Biochemist: How does a nanobody cover greasy loop and strand residues when arginines, lysines and carboxylates lie among them? That is the problem on this bacterial DUF2147 domain-containing protein.

Target: MKKYLVLANFVFFMTQLLSAQSKDAIAGKWENPTKEGRLEIYERDNKFYGKLYWLKNMNDKNGNPKLDEGNPDPTLRNRHILGLEILRKFSYAGENVWDDGEIYDPKSGKIYKCKMTLKDSNTLQIRGYIGFSFLGRTEIWKRVNDAL

Starting nanobody: EVQLVESGGGLVQAGDSLRLSCTASGRIFSDDYMAWFRQAPGKEREFVSVIKLSDGTADYADSVRGRFSISADSAKNTVYLQMNSLKPEDTAVYYCAVITIRFGLDGFSLEQYIHWGQGTQVTVSS

Computed backbone of the complex, before any changes:
Amino acid sequence: MKKYLVLANFVFFMTQLLSAQSKDAIAGKWENPTKEGRLEIYERDNKFYGKLYWLKNMNDKNGNPKLDEGNPDPTLRNRHILGLEILRKFSYAGENVWDDGEIYDPKSGKIYKCKMTLKDSNTLQIRGYIGFSFLGRTEIWKRVNDAL
Amino acid sequence: EVQLVESGGGLVQAGDSLRLSCTASGRIFSDDYMAWFRQAPGKEREFVSVIKLSDGTADYADSVRGRFSISADSAKNTVYLQMNSLKPEDTAVYYCAVITIRFGLDGFSLEQYIHWGQGTQVTVSS
Repeated sequence: MKKYLVLANFVFFMTQLLSAQSKDAIAGKWENPTKEGRLEIYERDNKFYGKLYWLKNMNDKNGNPKLDEGNPDPTLRNRHILGLEILRKFSYAGENVWDDGEIYDPKSGKIYKCKMTLKDSNTLQIRGYIGFSFLGRTEIWKRVNDAL
Repeated sequence: EVQLVESGGGLVQAGDSLRLSCTASGRIFSDDYMAWFRQAPGKEREFVSVIKLSDGTADYADSVRGRFSISADSAKNTVYLQMNSLKPEDTAVYYCAVITIRFGLDGFSLEQYIHWGQGTQVTVSS
């Protein structure tokens, strides 16, 4: 009896470790191709999210923080764009794919469907979809390794 | 600059087939799309078909699905629209388009740009 319980718990624990490692590979800091924005990707409630933790141009010309002024909800328009969670609700789909998520554009206030694919540990494909059908665009983001 | 040259329009009878061609000159990218739209007299321009140049993935408006087929010859920067079982309601000016979709410099804006051809007339008599 106890031998099987211990073995079953070990197998369950190892399965959880493998699953967490695979789905968590996308976590971390990423920079877009123009080097004007950086996202931090993290897990919350078994979904993946990304916040703008750095922008090359985070203030307007008067030195004030840029605001989420395009938001269709007027009560949200005073939010700072810096720190805003713009990647939302991605589900890990296996094979280095995080799908069924969204990207929010604070300039237009629009939300687009989005899919992310990890090509290697430092290379992230982000595909946003616009309009009808499969029309979209893929960009390549690079992992940011650091701190300084 | 991209230039688009359509050809293959004309007058045909209902039930006939017709093949349109559109050749793009200038710079286009593998992640761009080429599409056909049409505009009947007194109506708004409507989507007909689209193809992704990088992999040939295609889609169609419901009104033409199963009758029209889009294809691309990437070596010639040319797309084709094979139109079978033509009906009088297919009568329109057919426009080729190049559709470019980009992320903005900040990485979050998603923008669509369309470059249009001059159009070619298709007339289907009953």

Structural biologist: It has to bury hydrophobic surface without stranding charges. Every structure and outcome here is computed, and none is measured. Numbering runs sequentially along each chain, not by an antibody scheme, and swaps are always in the nanobody.

Biochemist: Take Asp106Phe/Gln112Leu in CDR3. Asp106 grazes the target's Asn32, Glu36, Gly37 and Lys107, and Gln112 its Ile130.

Structural biologist: Predicted affinity is lower, so the starting design remains the parent sequence. No reliable pose emerges, though losing polar groups at the interface edge may be costly.

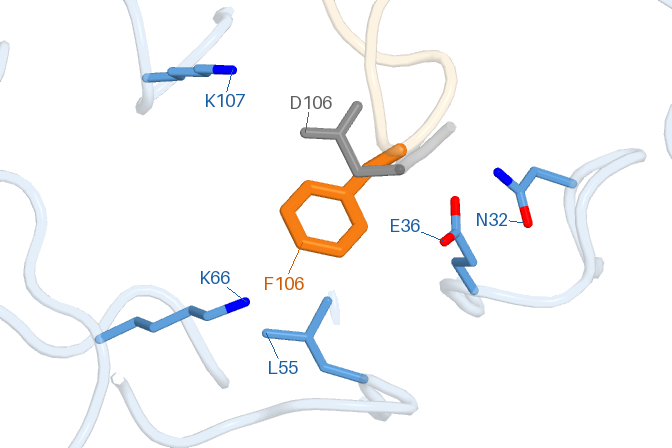
Asp106Phe near target Asn32, Glu36 and Lys107, with the old side chain gray, the new one orange and target residues blue. In every panel, a dashed line is a polar contact in that particular model; the description keeps to bonds found in a majority of the models.

Biochemist: What about Ser109Gly? This CDR3 serine brushes target Asp105 and Lys107.

Structural biologist: It is a better predicted binder and becomes the parent sequence. Glycine only skims Asp105, while the binder's Arg102 now rests against target Arg137. Extra backbone freedom may help the loop settle.

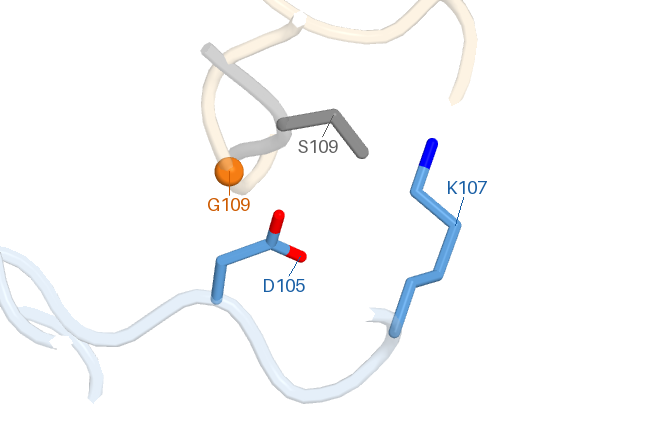
Ser109Gly beside target Asp105 and Lys107.

Biochemist: And Val50Tyr/Phe103Gln? Val50 in CDR2 meets target Phe134 and Leu135; Phe103 in CDR3 lies against target Arg137 and Glu139.

Structural biologist: The calculation strongly disfavors it, and it is dropped. The complex cannot be placed with confidence. Tyrosine may crowd the hydrophobic loop, or glutamine may cover less than the ring.

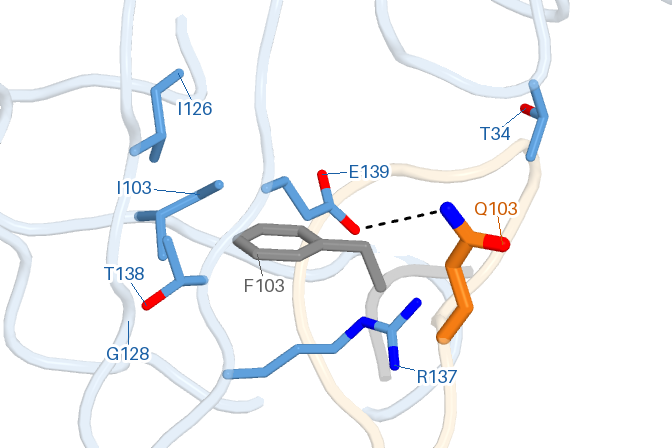
Phe103Gln with target Arg137, Glu139 and their neighbors.

Biochemist: Thr57Leu/Asp106Phe pairs a CDR2 threonine touching target Phe134 with the aspartate near target Asn32, Glu36 and Lys107.

Structural biologist: That is predicted to diminish binding, so the parent sequence stays. Leu57 still meets Phe134, and Phe106 makes a backbone hydrogen bond to Asn32, but binder Ile101 loses its packing against target Arg137. A phenyl ring may suit these charged neighbors poorly, though it is never tried alone.

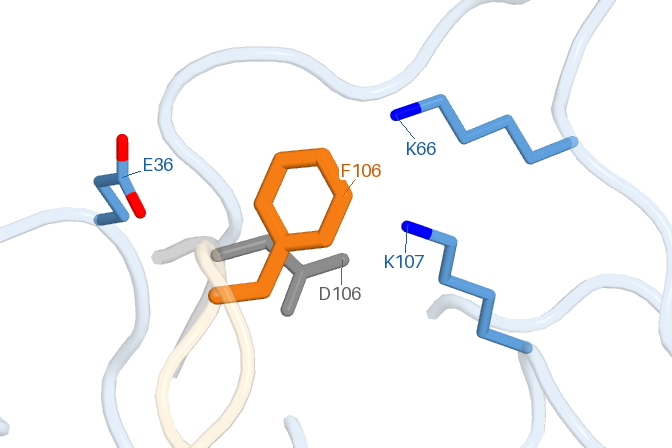
Asp106Phe among target Glu36, Lys66 and Lys107.

Biochemist: How does Lys52Arg/Phe108Leu fare? Lys52 in CDR2 touches target Phe134, close to the like charge of Arg127. Phe108 in CDR3 contacts target Leu52 and Leu55.

Structural biologist: Predicted affinity is higher, and both swaps carry forward. Arg52 keeps lysine's neighbors. Leu108 nestles against target Leu52, Ile86 and Pro106, and its backbone hydrogen bonds to Lys107. Binder Asp106 gains a salt bridge to that lysine, and binder Leu105 a backbone hydrogen bond to target Asn32. Leucine may seat the loop better, but this pair cannot apportion credit.

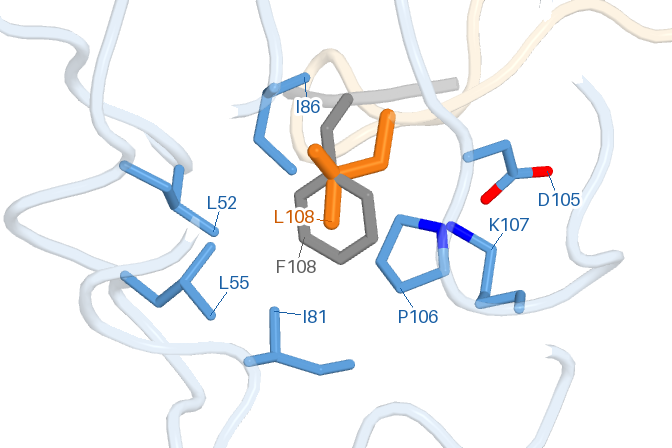
Phe108Leu among target Leu52, Leu55, Ile86 and Pro106.

Biochemist: Consider Arg102Trp/Leu110Arg in CDR3. Arg102 leans on target Arg137 despite their shared charge. Leu110 contacts target Tyr112, Gly128, Tyr129 and Ile130, with a backbone hydrogen bond to Tyr112.

Structural biologist: This is a far poorer predicted binder and is discarded. With no trustworthy pose, I can only suspect the cost of burying a charge in leucine's nonpolar seat; tryptophan could also contribute.

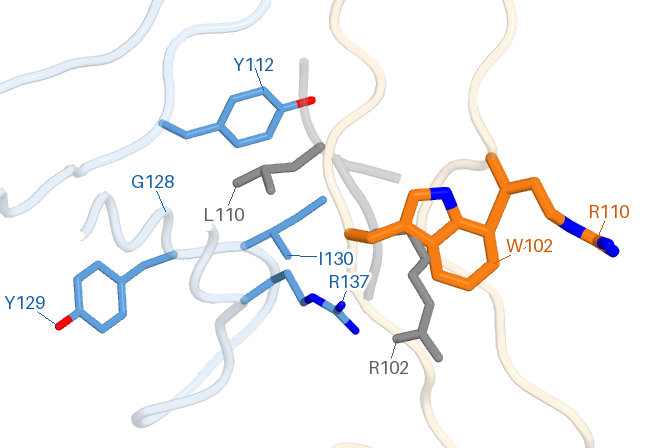
Leu110Arg and Arg102Trp laid onto the parent's pose, near target Tyr112, Ile130 and Arg137.

Biochemist: What of Thr57Phe/Leu108Tyr? Thr57 touches target Phe134, and Leu108 sits against target Leu52, Ile86 and Pro106, bonded to Lys107.

Structural biologist: It is disfavored by the calculation and set aside. Phe57 keeps Phe134. Tyr108 reaches target Leu55 and Ile81 but loses Ile86 and the backbone bond. Binder Asp106 trades target Lys107 for Lys66, while binder Glu111 takes up Lys107. Binder Phe37 and Ile99 leave target Phe132, so the added bulk may shift the whole fit.

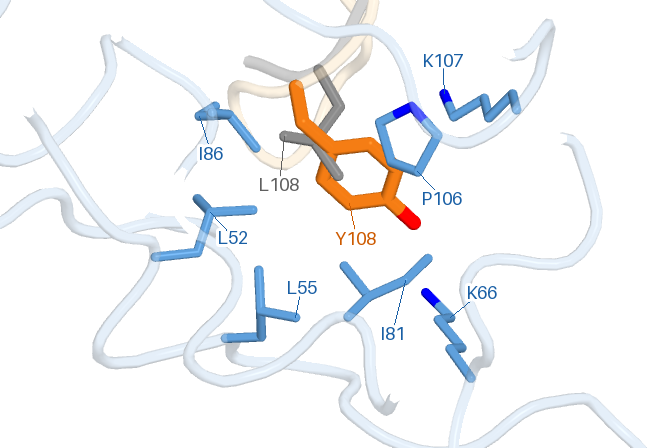
Leu108Tyr with target Leu52, Leu55, Ile81 and Ile86.

Biochemist: Now Asp59Thr/Leu105Tyr. Asp59 in CDR2 hydrogen bonds to target Ser133 and touches Phe134. Leu105 in CDR3 bonds through its backbone to target Asn32 and Thr34.

Structural biologist: The parent sequence stays, because predicted affinity is lower. Tyr105 keeps those bonds, but Thr59 retains only Phe134. Binder Phe37 and Ile99 lose target Phe132, and Ile99 also loses Leu135. Aspartate may help anchor that target loop.

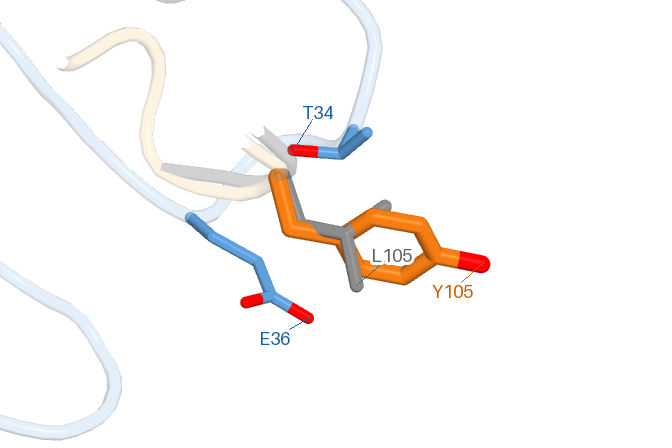
Leu105Tyr beside target Thr34 and Glu36.

Biochemist: And Leu105Pro/Glu111Ser? Leu105 has those same backbone bonds, and Glu111 in CDR3 only brushes target Ile130.

Structural biologist: The pair is predicted to boost binding and joins the parent sequence. Pro105 preserves both bonds, Ser111 still skims Ile130, and binder Leu110 loses target Tyr129. The contacts don't explain the gain. Proline may stiffen the loop, or shedding a charge may help.

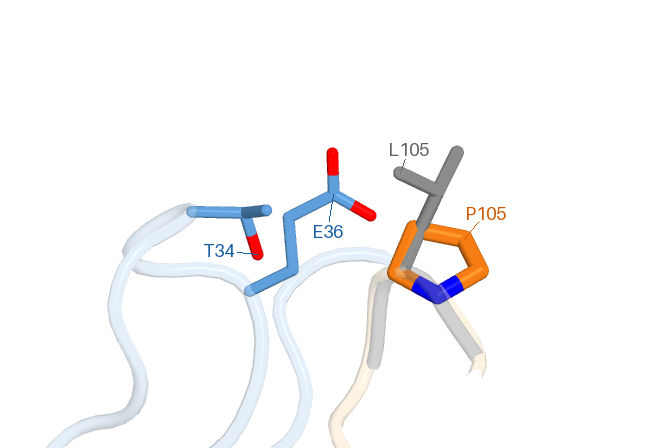
Leu105Pro beside target Thr34 and Glu36.

Biochemist: What does Thr57Met do by itself, where threonine meets target Phe134?

Structural biologist: It gives a poorer predicted binder and is not kept. Methionine still touches Phe134, but binder Asp59 loses target Ser133, and binder Phe37 loses target Phe132. Larger residues here probably nudge the target loop away, which would also fit the leucine and phenylalanine variants.

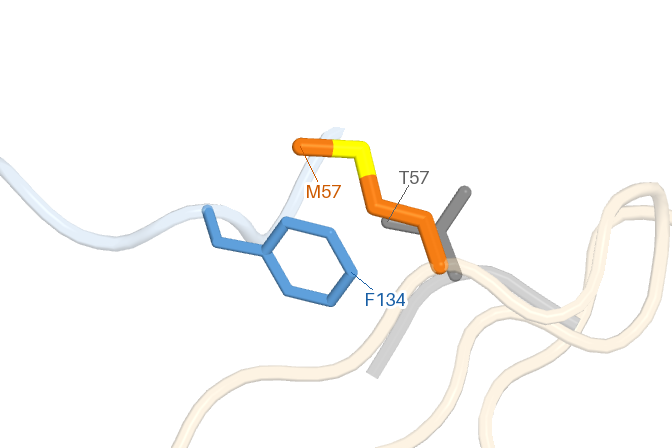
Thr57Met next to target Phe134.

Biochemist: Take Tyr33Phe/Pro105Asn. Tyr33 in CDR1 contacts target Phe134 and Leu135 and hydrogen bonds to Arg127 and the Gly136 backbone. Pro105 bonds to target Asn32 and Thr34.

Structural biologist: The calculation disfavors this variant, so the parent sequence stands. Asn105 keeps the backbone bonds. Phe33 keeps the packing but, lacking a hydroxyl, loses its hydrogen bonds, and the holds on target Phe132 and Ser133 loosen. The hydroxyl likely matters, although proline's removal confounds that reading.

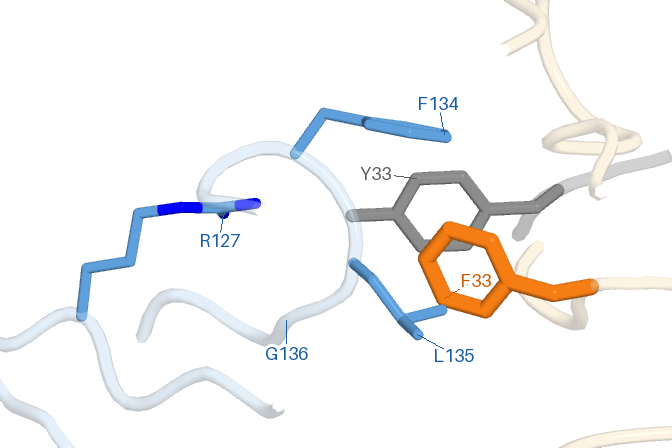
Tyr33Phe with target Arg127, Phe134, Leu135 and Gly136.

Biochemist: How about Gly107Val/Leu108Phe in CDR3? Gly107 grazes target Asn32, Ile103 and Trp141; Leu108 contacts target Leu52, Ile86, Pro106 and Lys107.

Structural biologist: Predicted affinity falls, and neither swap is kept. Val107 takes over Leu52, while Phe108 lies against target Leu39, Ile86, Ile103 and Trp141. Binder Arg102 leaves target Arg137, Pro105 loses its bond to target Asn32, and Asp106 nears the like charge of target Glu36. New hydrophobic contact seems to come at the price of a displaced loop.

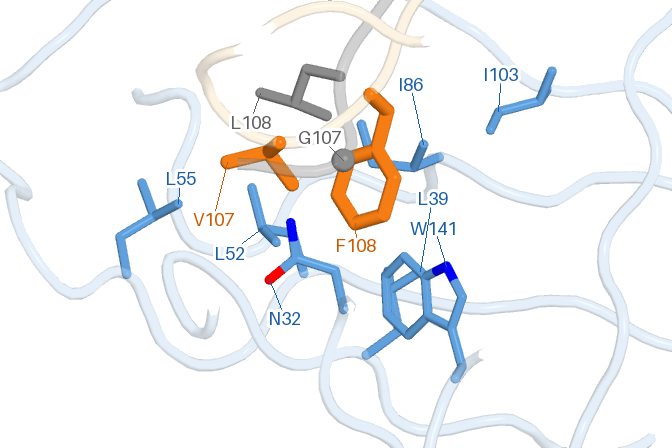
Gly107Val and Leu108Phe among target Leu39, Leu52, Ile86, Ile103 and Trp141.

Biochemist: Then Phe103Ser/Leu108Ile? Phe103 covers target Arg137 and Glu139, and Leu108 has the contacts just described.

Structural biologist: These swaps are predicted to diminish binding and are left behind. Ser103 hydrogen bonds to Arg137 and Glu139, while Ile108 holds only target Leu52 and Ile86. Binder Pro105 loses its backbone bonds. Exposed hydrogen bonds may repay the lost packing poorly, since water competes for them.

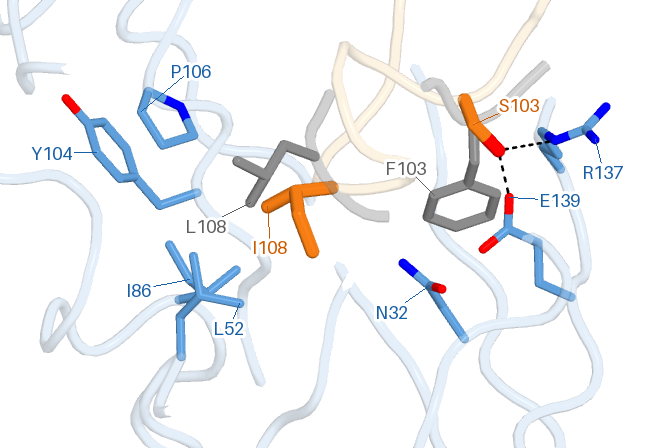
Phe103Ser and Leu108Ile with target Leu52, Ile86, Arg137 and Glu139.

Biochemist: What about Asp31Phe/Gly109Lys? Asp31 in CDR1 forms a salt bridge with target Arg137, and Gly109 lightly touches target Asp105 and Tyr112.

Structural biologist: Predicted affinity is far lower; the parent sequence stays. No dependable pose results. Phenylalanine cannot make the salt bridge, and lysine may not fit where glycine does, so either could be responsible.

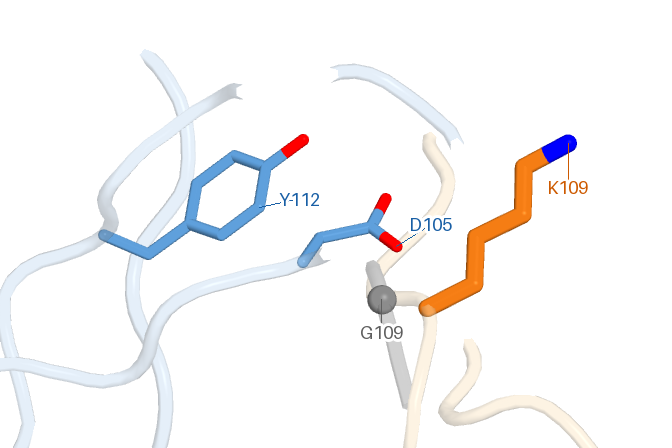
Gly109Lys near target Asp105 and Tyr112.

Biochemist: And Ala58Thr, where the CDR2 alanine just grazes target Phe134?

Structural biologist: Predicted binding is essentially unchanged, and alanine stays. Threonine is equally peripheral, which probably explains the tolerance.

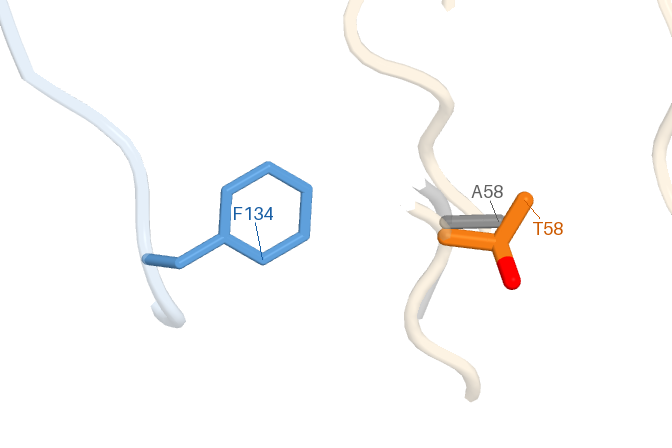
Ala58Thr near target Phe134.

Biochemist: Arg52Lys reverses an earlier swap, against target Phe134 and near Arg127.

Structural biologist: The calculation has no real preference, so arginine remains. Lysine has the same neighbors. That suggests Phe108Leu supplied the earlier gain, although the background has changed since.

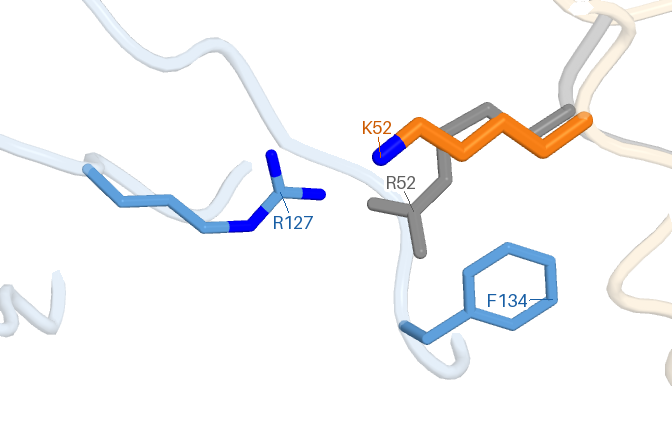
Arg52Lys with target Arg127 and Phe134.

Biochemist: What does Phe103Trp do to the ring lying on target Arg137 and Glu139?

Structural biologist: Predicted affinity is about the same, and phenylalanine stays. Tryptophan adds target Ile103, Ile126 and Gly128 and a hydrogen bond to the Arg137 backbone, but binder Leu108 loses target Ile86. Gain and loss may cancel.

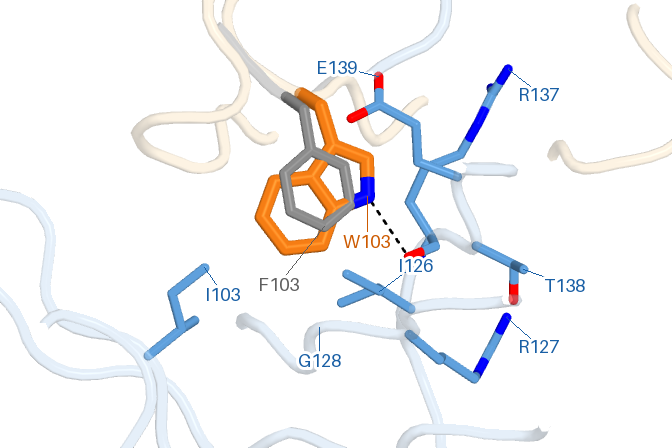
Phe103Trp among target Ile103, Ile126, Gly128, Arg137 and Glu139.

Biochemist: Which design comes out best overall?

Structural biologist: The one carrying Lys52Arg/Leu105Pro/Phe108Leu/Ser109Gly/Glu111Ser. It is a far better predicted binder than the start, though its modelled interface is only moderately certain.

Final nanobody: EVQLVESGGGLVQAGDSLRLSCTASGRIFSDDYMAWFRQAPGKEREFVSVIRLSDGTADYADSVRGRFSISADSAKNTVYLQMNSLKPEDTAVYYCAVITIRFGPDGLGLSQYIHWGQGTQVTVSS

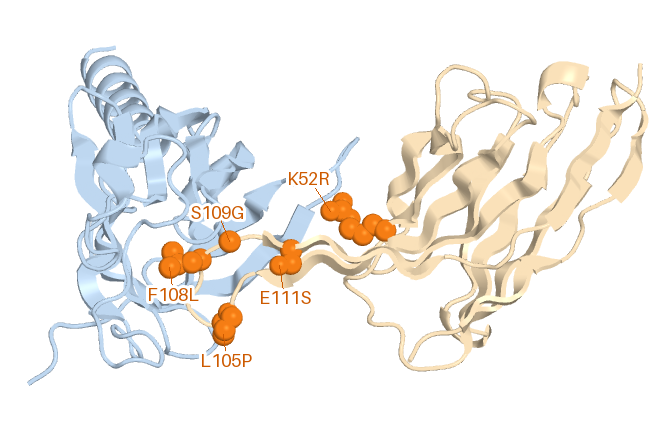
The final complex, with the target pale blue, the binder pale orange and side chains that differ from the start as orange spheres.

Biochemist: So what does this target want from a binder?

Structural biologist: The predictions favor a close cradle for the target's loop from Phe132 to Leu135. The binder supplies it with framework Phe37 and Phe47, compact Val50 and Thr57, and Ile99 and Ile101, while Tyr33 and Asp59 add hydrogen bonds. Position 52 accepts lysine or arginine.

In CDR3, they favor an aromatic residue at 103 over target Arg137 and Glu139, leucines at 108 and 110 for the hydrophobic patches, and glycine at 109. Proline at 105 with serine at 111, and glycine at 107, also belong to the preferred loop. Binder Asp31 and Asp106 pair with target Arg137 and Lys107.

Avoid enlarging Thr57. On the weaker evidence of paired swaps, also avoid bulk at binder positions 50 and 107 to 109, charge at 110, small or polar residues at 103, and removing the polar groups at 31, 33, 59 and 106. Extra contacts bring no predicted benefit in these variants when existing ones are displaced.